Engineer: The target is a MarR family regulator: MKAIIEIAHAGRVFDAALADLAAGGNADYVLSFESAHTLFSDITPVRLDLLNALARLGPCRVEALAQAIRRSESSVQSDSRRLVELGLIERGDDGRLQVPFETLEIHMTLASAA

The starting minibinder is: MLEGFSEEERELLLRIMMRIRKEHVREFIERLRRSGDPEFQKIADLLEEYIDQWDDFKVILRRLRRQ

The two are predicted to dock like this:
């Protein structure tokens, strides 16, 4: 399963969502941001490194993740919480974090004349 | 509640909620209602019900999908 992060204006995102509803959709998950500013404010390099480390380690708790990547527990908790809110990682009932995707792609459609 | 939704409906809702950031949900709801499609009207009602719990609702939907 793949996650796609994209930069797209709201109208295009709405059209894509309506198309998925009409057609029944596919298995890929898309997380859309309205600008590069909003994207990289949430999807920082540090958070991407955390995501990849978690994917390599497999399901684990914040404490173990923080130890493995040599970061403070408080900073890892903060980044993990945001990644959970975005849907890029999952937290199980036992508190273990995991990555539900095998691949993450970042897509940007450059502006064009209408 | 979510008891009346099929697994397919929950999956579609999750995809919509990942695509559309909370700041744009009301605009999307308005667009769904303007379509005139009865099925889209039901989705609009559901999204409006959960708009204040948008990020938490994604977590809940993912858990229900695994059941």
């Amino acid at each position: 399963m793949k996650a796609i992060i994209e930069i797209a204006h709201a109208g295009r995102v709405f059209d894509a969502a309506l198309a998925d509803l009409a057609a029944g959709g596919n298995a890929d998950y898309v997380l859309s941001f309205e600008s590069a500013h909003t994207l990289f404010s949430d999807i920082t390099p540090v958070r991407l490194d955390l995501l990849n480390a978690l994917a390599r380690l497999g399901p684990c708790r914040v404490e173990a993740l923080a130890q493995a990547i040599r970061r403070s527990e408080s900073s890892v908790q903060s980044d993990s919480r945001r990644l959970v809110e975005l849907g890029l990682i999952e937290r199980g009932d036992d508190g273990r974090l995991q990555v539900p995707f095998e691949t993450l792609e970042i897509h940007m459609t450059l502006a064009s004349a209408a | 509640m979510l008891e009346g939704f099929s697994e397919e409906e929950r999956e579609l809702l999750l995809r919509i909620m990942m695509r559309i950031r909370k700041e744009h949900v009301r605009e999307f709801i308005e667009r769904l209602r303007r379509s005139g499609d009865p099925e889209f009207q039901k989705i609009a009602d559901l999204l409006e019900e959960y708009i204040d719990q948008w990020d938490d609702f994604k977590v809940i939907l993912r858990r229900l999908r695994r059941q």

Analyst: Every structure and change in binding here is computed, not measured.

Engineer: Up, down, or flat: binding after changing the binder's arginine 19 to glutamate and arginine 21 to asparagine?

Analyst: Predicted down. Binder Arg19 forms a salt bridge with target Asp20, and binder Arg21 with target Glu34 and Asp42. The variant has no reliable pose. Losing positive charge beside these acids may explain it.

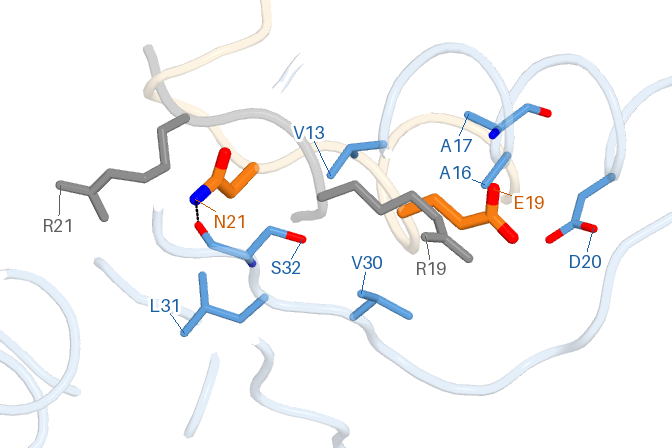
Arginine 19 to glutamate and arginine 21 to asparagine near target Asp20 and Val30, with old side chains gray, new ones orange and target residues blue. The close-ups each come from a single predicted structure, whose polar contacts are dashed; the description keeps to bonds found in a majority of the models.

Engineer: Are arginine 15 to alanine, phenylalanine 28 to isoleucine and arginine 62 to leucine an upgrade over the baseline?

Analyst: No, a predicted downgrade, with no dependable placement. In the baseline, binder Arg15 hydrogen-bonds to target Asn26's backbone, Phe28 lies against target Phe14 and Leu18, and Arg62 pairs with target Glu90. Any of the three could matter.

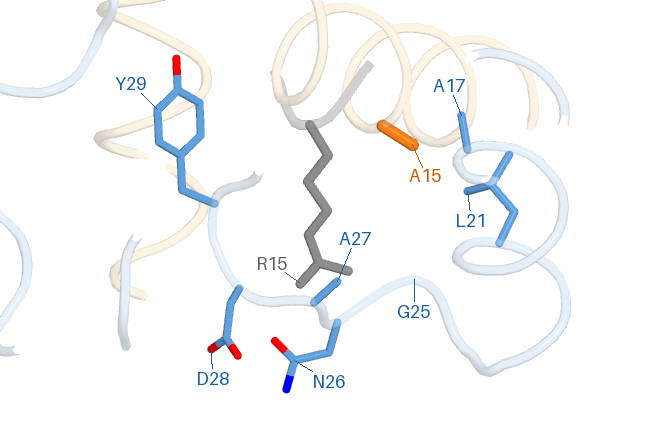
Arginine 15 to alanine near target Asn26 and Tyr29.

Engineer: Do arginine 19 to leucine and arginine 62 to proline compromise recognition?

Analyst: Yes, predicted recognition suffers, and the pose is uncertain. Neither replacement can form the salt bridges to target Asp20 and Glu90, and proline may disturb the binder's fourth helix.

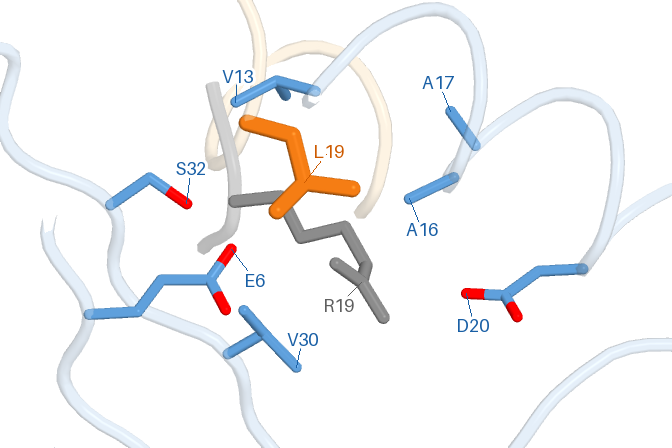
Arginine 19 to leucine near target Ala16 and Asp20.

Engineer: Up, down, or flat after arginine 15 to proline?

Analyst: Far up in the prediction, making this the baseline. The binder shifts: its Arg15 lay along target Gly25 to Ala27 and Tyr29, whereas Pro15 rests on target Asp20 and Leu21. Binder Met18 gains a backbone hydrogen bond with target Val30, though some other first-helix contacts disappear. The compact ring may let that helix seat better.

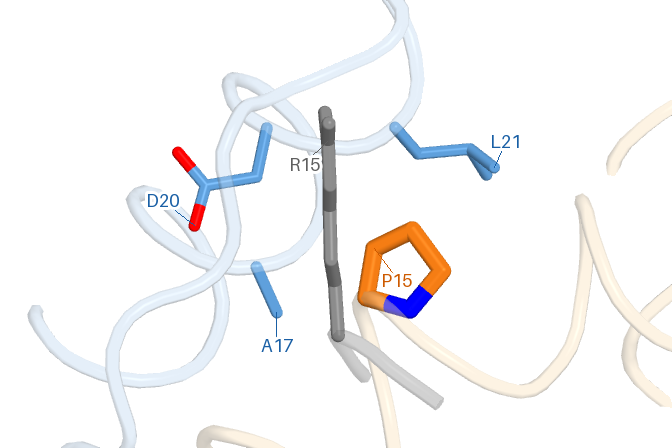
Arginine 15 to proline near target Asp20 and Leu21, with the old binder laid onto the new pose.

Engineer: Are lysine 58 to arginine and arginine 62 to methionine an upgrade?

Analyst: Yes, a large predicted upgrade, and both carry forward. Binder position 58 still touches target Tyr29 but loses its hydrogen bond. Position 62 keeps its contact with target Met1 and Phe101 while giving up polar bonds to target Gly87 and Glu90. Methionine plausibly suits that nonpolar patch, but neither substitution is isolated.

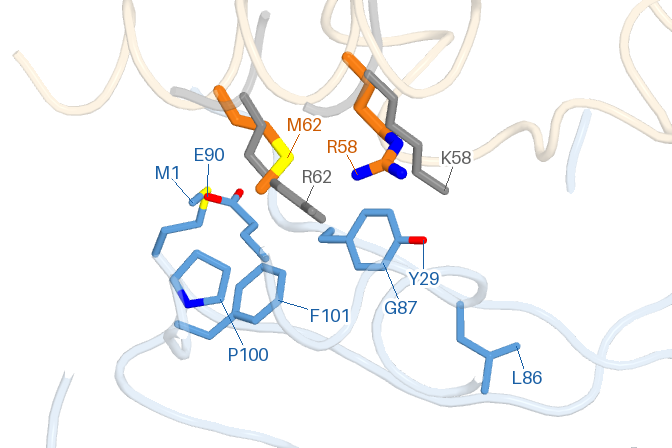
Lysine 58 to arginine and arginine 62 to methionine near target Met1, Tyr29 and Phe101.

Engineer: Does arginine 19 to isoleucine compromise recognition?

Analyst: Yes, severely in the prediction, leaving no trustworthy pose. Binder Arg19 lies across target Ala16, Ala17 and Val30 and pairs with target Asp20. Isoleucine presumably lacks the necessary reach and charge.

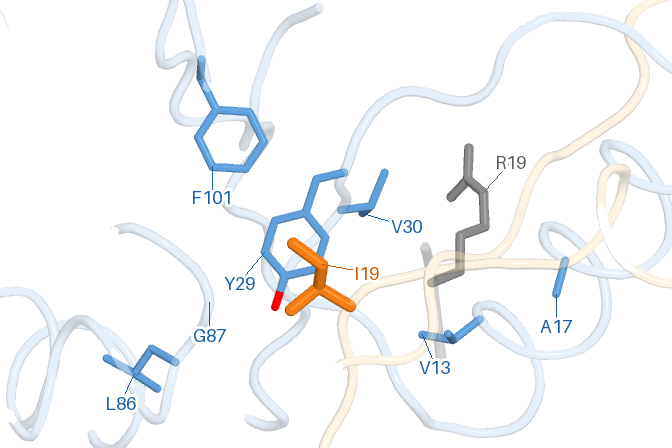
Arginine 19 to isoleucine near target Ala17 and Val30, with the variant laid onto the earlier pose.

Engineer: Up, down, or flat after arginine 19 to leucine and glutamate 27 to aspartate?

Analyst: Predicted far down, with no settled pose. Binder Glu27 touches target Phe14 in the baseline, but the previous round makes losing binder Arg19 the likelier cause.

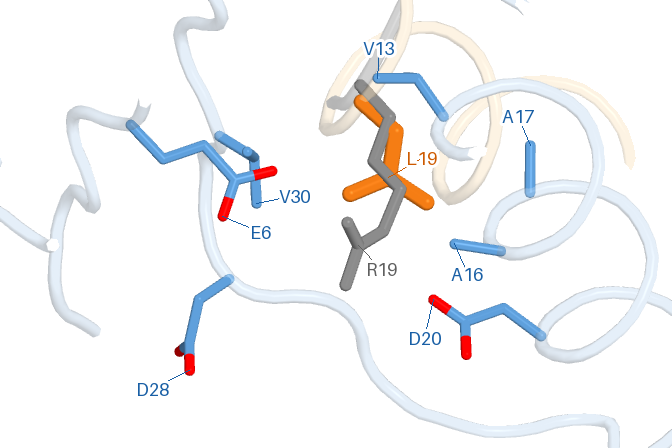
Arginine 19 to leucine near target Asp20 and Val30.

Engineer: Is methionine 18 to leucine an upgrade?

Analyst: No, a predicted sideways move, so the baseline stays. Both side chains contact target Ala27, Asp28 and Tyr29, and the backbone bond to target Val30 persists.

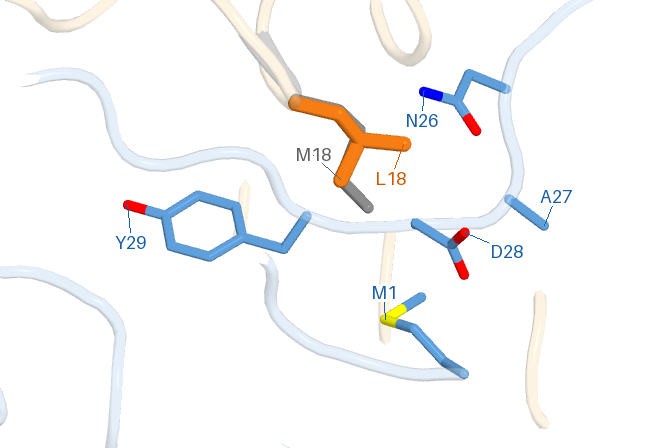
Methionine 18 to leucine near target Ala27, Asp28 and Tyr29.

Engineer: Do leucine 32 to asparagine and arginine 63 to lysine compromise recognition?

Analyst: Yes, modelled recognition weakens. Binder position 32 only grazes target Leu18 either way, while Lys63 loses arginine's salt bridge to target Glu90. Binder Ile20 also leaves target Val13. Those losses could contribute, as could asparagine's poor fit in helices.

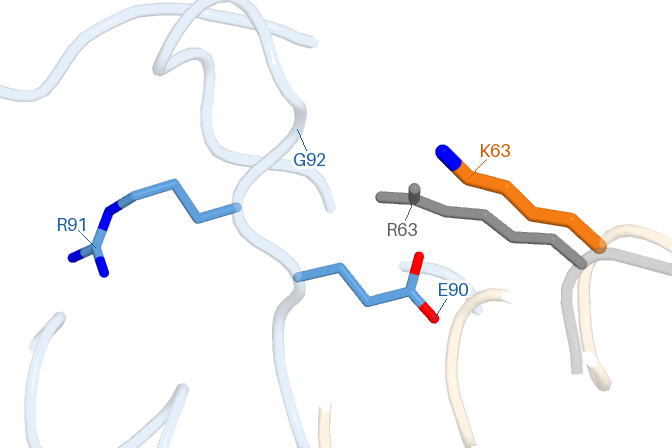
Arginine 63 to lysine near target Glu90.

Engineer: Up, down, or flat after proline 15 to tyrosine and arginine 66 to isoleucine?

Analyst: Predicted sharply down, without a reliable placement. Tyrosine may be too bulky where binder Pro15 meets target Asp20 and Leu21, though binder Arg66, which touches target Met1, changes too.

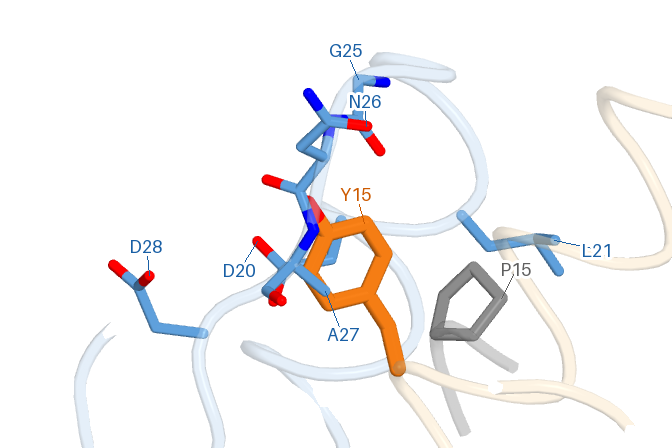
Proline 15 to tyrosine near target Asp20 and Leu21, with the variant laid onto the earlier pose.

Engineer: Is glutamate 27 to aspartate alone an upgrade?

Analyst: No, predicted binding moves sideways, and the baseline stands. The shorter acid still reaches target Phe14 from the second helix. That points to binder Leu19 as the problem in their shared round.

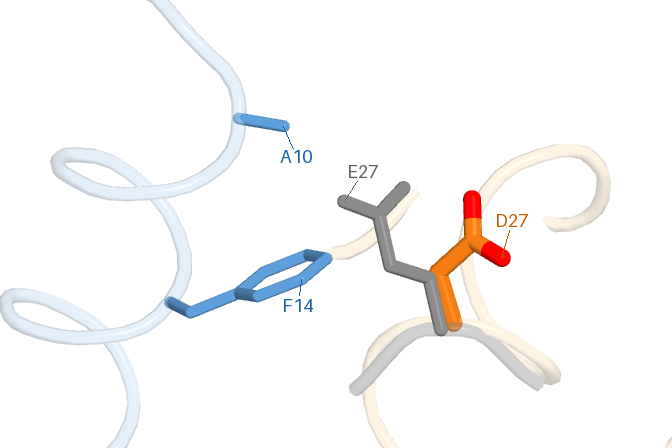
Glutamate 27 to aspartate near target Ala10 and Phe14.

Engineer: Do arginine 19 to tyrosine and arginine 65 to phenylalanine compromise recognition?

Analyst: Yes, predicted recognition falls steeply, and the pose is unresolved. Tyrosine cannot replace the charge facing target Asp20, nor can a phenyl ring reproduce binder Arg65's hydrogen bond to target Ala27's backbone. Both may matter.

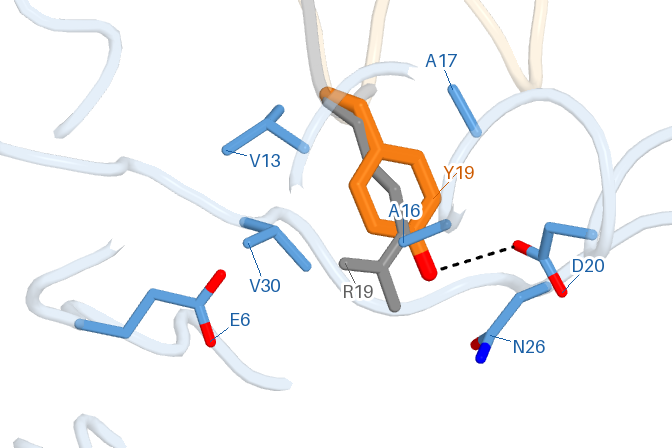
Arginine 19 to tyrosine near target Ala16 and Asp20.

Engineer: Up, down, or flat after methionine 17 to tyrosine and arginine 63 to asparagine?

Analyst: Far down, as computed. Binder position 17 merely brushes target Tyr29 before and after, while Asn63 loses the salt bridge to target Glu90. These contacts hardly explain so large a drop.

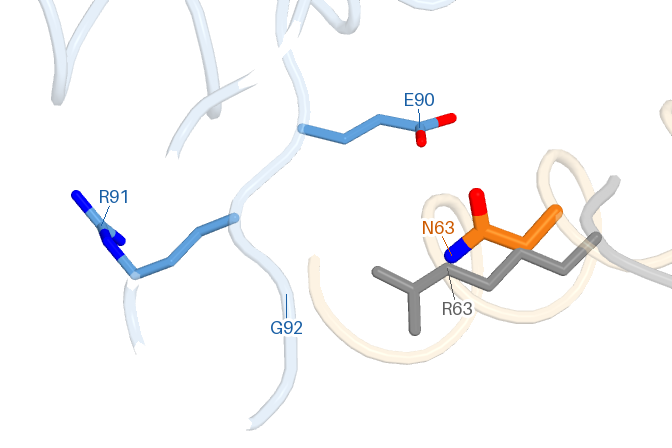
Arginine 63 to asparagine near target Glu90.

Engineer: Are methionine 62 to glutamine, arginine 63 to tyrosine and arginine 65 to isoleucine an upgrade?

Analyst: No, a large predicted downgrade. Binder position 62 loses target Phe101, position 63 loses target Glu90, and position 65 loses target Asn26 and Ala27. The fourth helix appears to loosen at several points together.

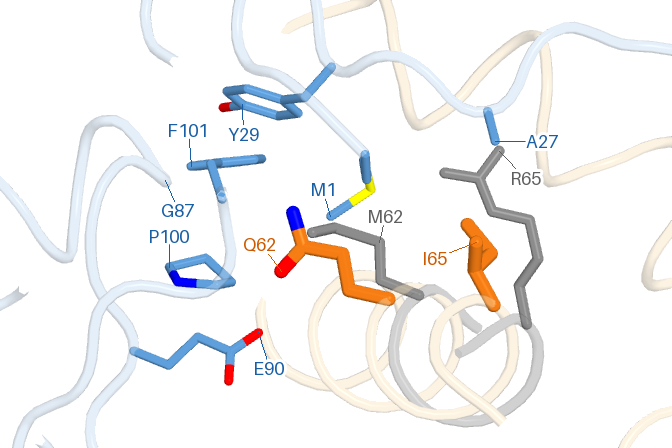
Methionine 62 to glutamine and arginine 65 to isoleucine near target Met1, Ala27 and Phe101.

Engineer: Do proline 15 to methionine, arginine 21 to leucine and methionine 62 to phenylalanine compromise recognition?

Analyst: Yes, heavily in the prediction, with no convincing pose. In the baseline, binder Pro15 meets target Leu21, Arg21 bonds to target Ser32's backbone, and Met62 meets target Phe101. The blame cannot be divided.

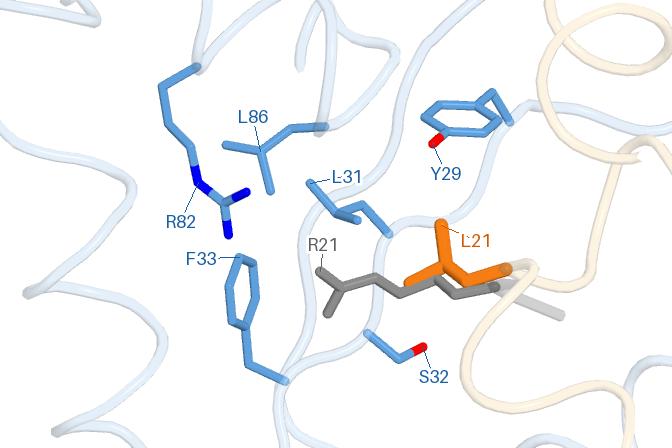
Arginine 21 to leucine near target Leu31, Ser32 and Arg82, with the variant laid onto the earlier pose.

Engineer: Up, down, or flat after methionine 18 to phenylalanine?

Analyst: Predicted flat, so methionine stays. Binder Phe18 loses target Asp28 but keeps target Ala27, Tyr29 and the Val30 backbone bond. Binder Arg63's salt bridge also disappears, so it may be dispensable, or offset by new fourth-helix contacts with target Tyr29 and Met1.

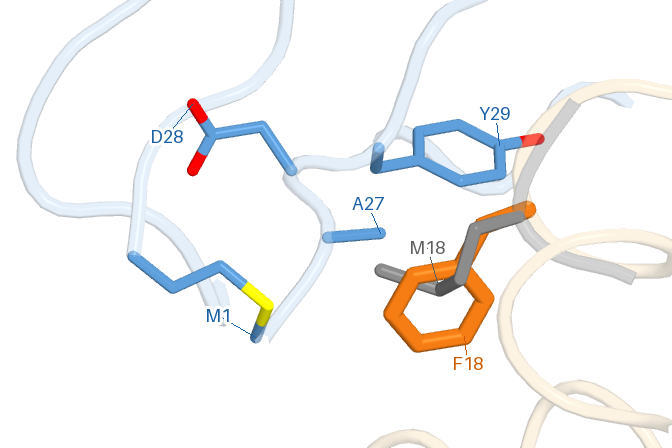
Methionine 18 to phenylalanine near target Ala27 and Tyr29.

Engineer: Are isoleucine 20 to valine, arginine 31 to tyrosine and aspartate 56 to glutamate an upgrade?

Analyst: Yes, a predicted upgrade, and all three are kept. Binder Tyr31 stays against target Phe14, trades a salt bridge with target Asp15 for a hydrogen bond, and drops a bond to target Gly11. In the binder's loop, Val20 keeps target Phe14 but loses Val13 and Ala17. Binder position 56 makes no lasting contact either way. Aromatic packing may help, but no substitution earns sole credit.

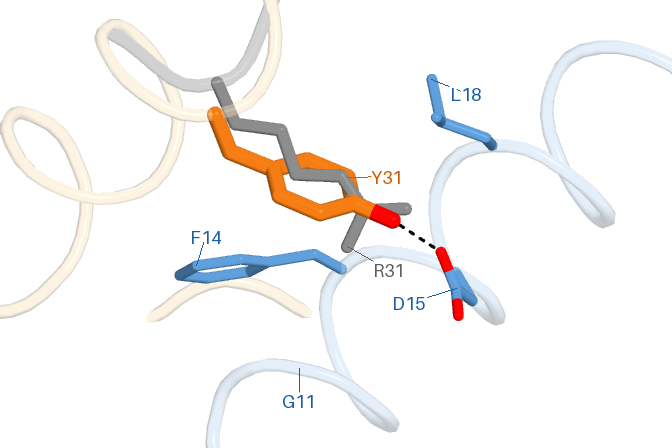
Arginine 31 to tyrosine near target Phe14 and Asp15.

Engineer: Which design is best overall?

Analyst: This one, with a confidently modelled interface and far better predicted binding than the start: MLEGFSEEERELLLPIMMRVRKEHVREFIEYLRRSGDPEFQKIADLLEEYIDQWDEFRVILMRLRRQ

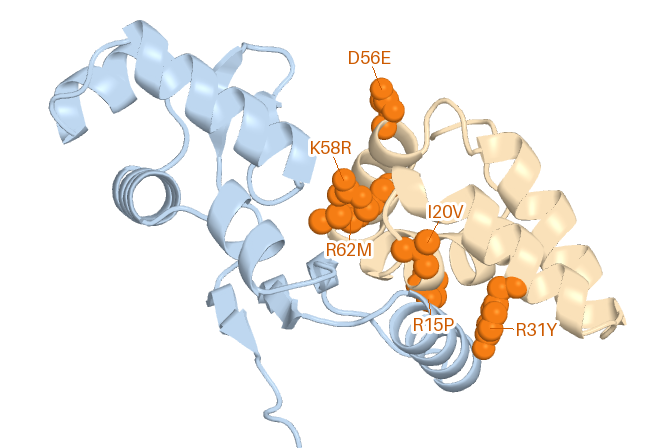
The final complex, with the target pale blue, the binder pale orange and side chains that differ from the start as orange spheres.

Engineer: What does this target want from a binder?

Analyst: The predictions most clearly favor a compact proline at binder position 15, against target Asp20 and Leu21, and a long, positive arginine at 19, paired with target Asp20. Binder position 18 bonds through its backbone and accepts methionine, leucine or phenylalanine.

With less certainty, they favor binder aromatics at 28 and 31 around target Phe14, Arg58 against target Tyr29, a flexible, nonpolar Met62 against target Met1 and Phe101, and arginines at 21, 63 and 65 for polar contacts. They disfavor replacing binder Arg19 and, judging only from combined substitutions, adding bulk at 15 or stripping the fourth helix of its contacts.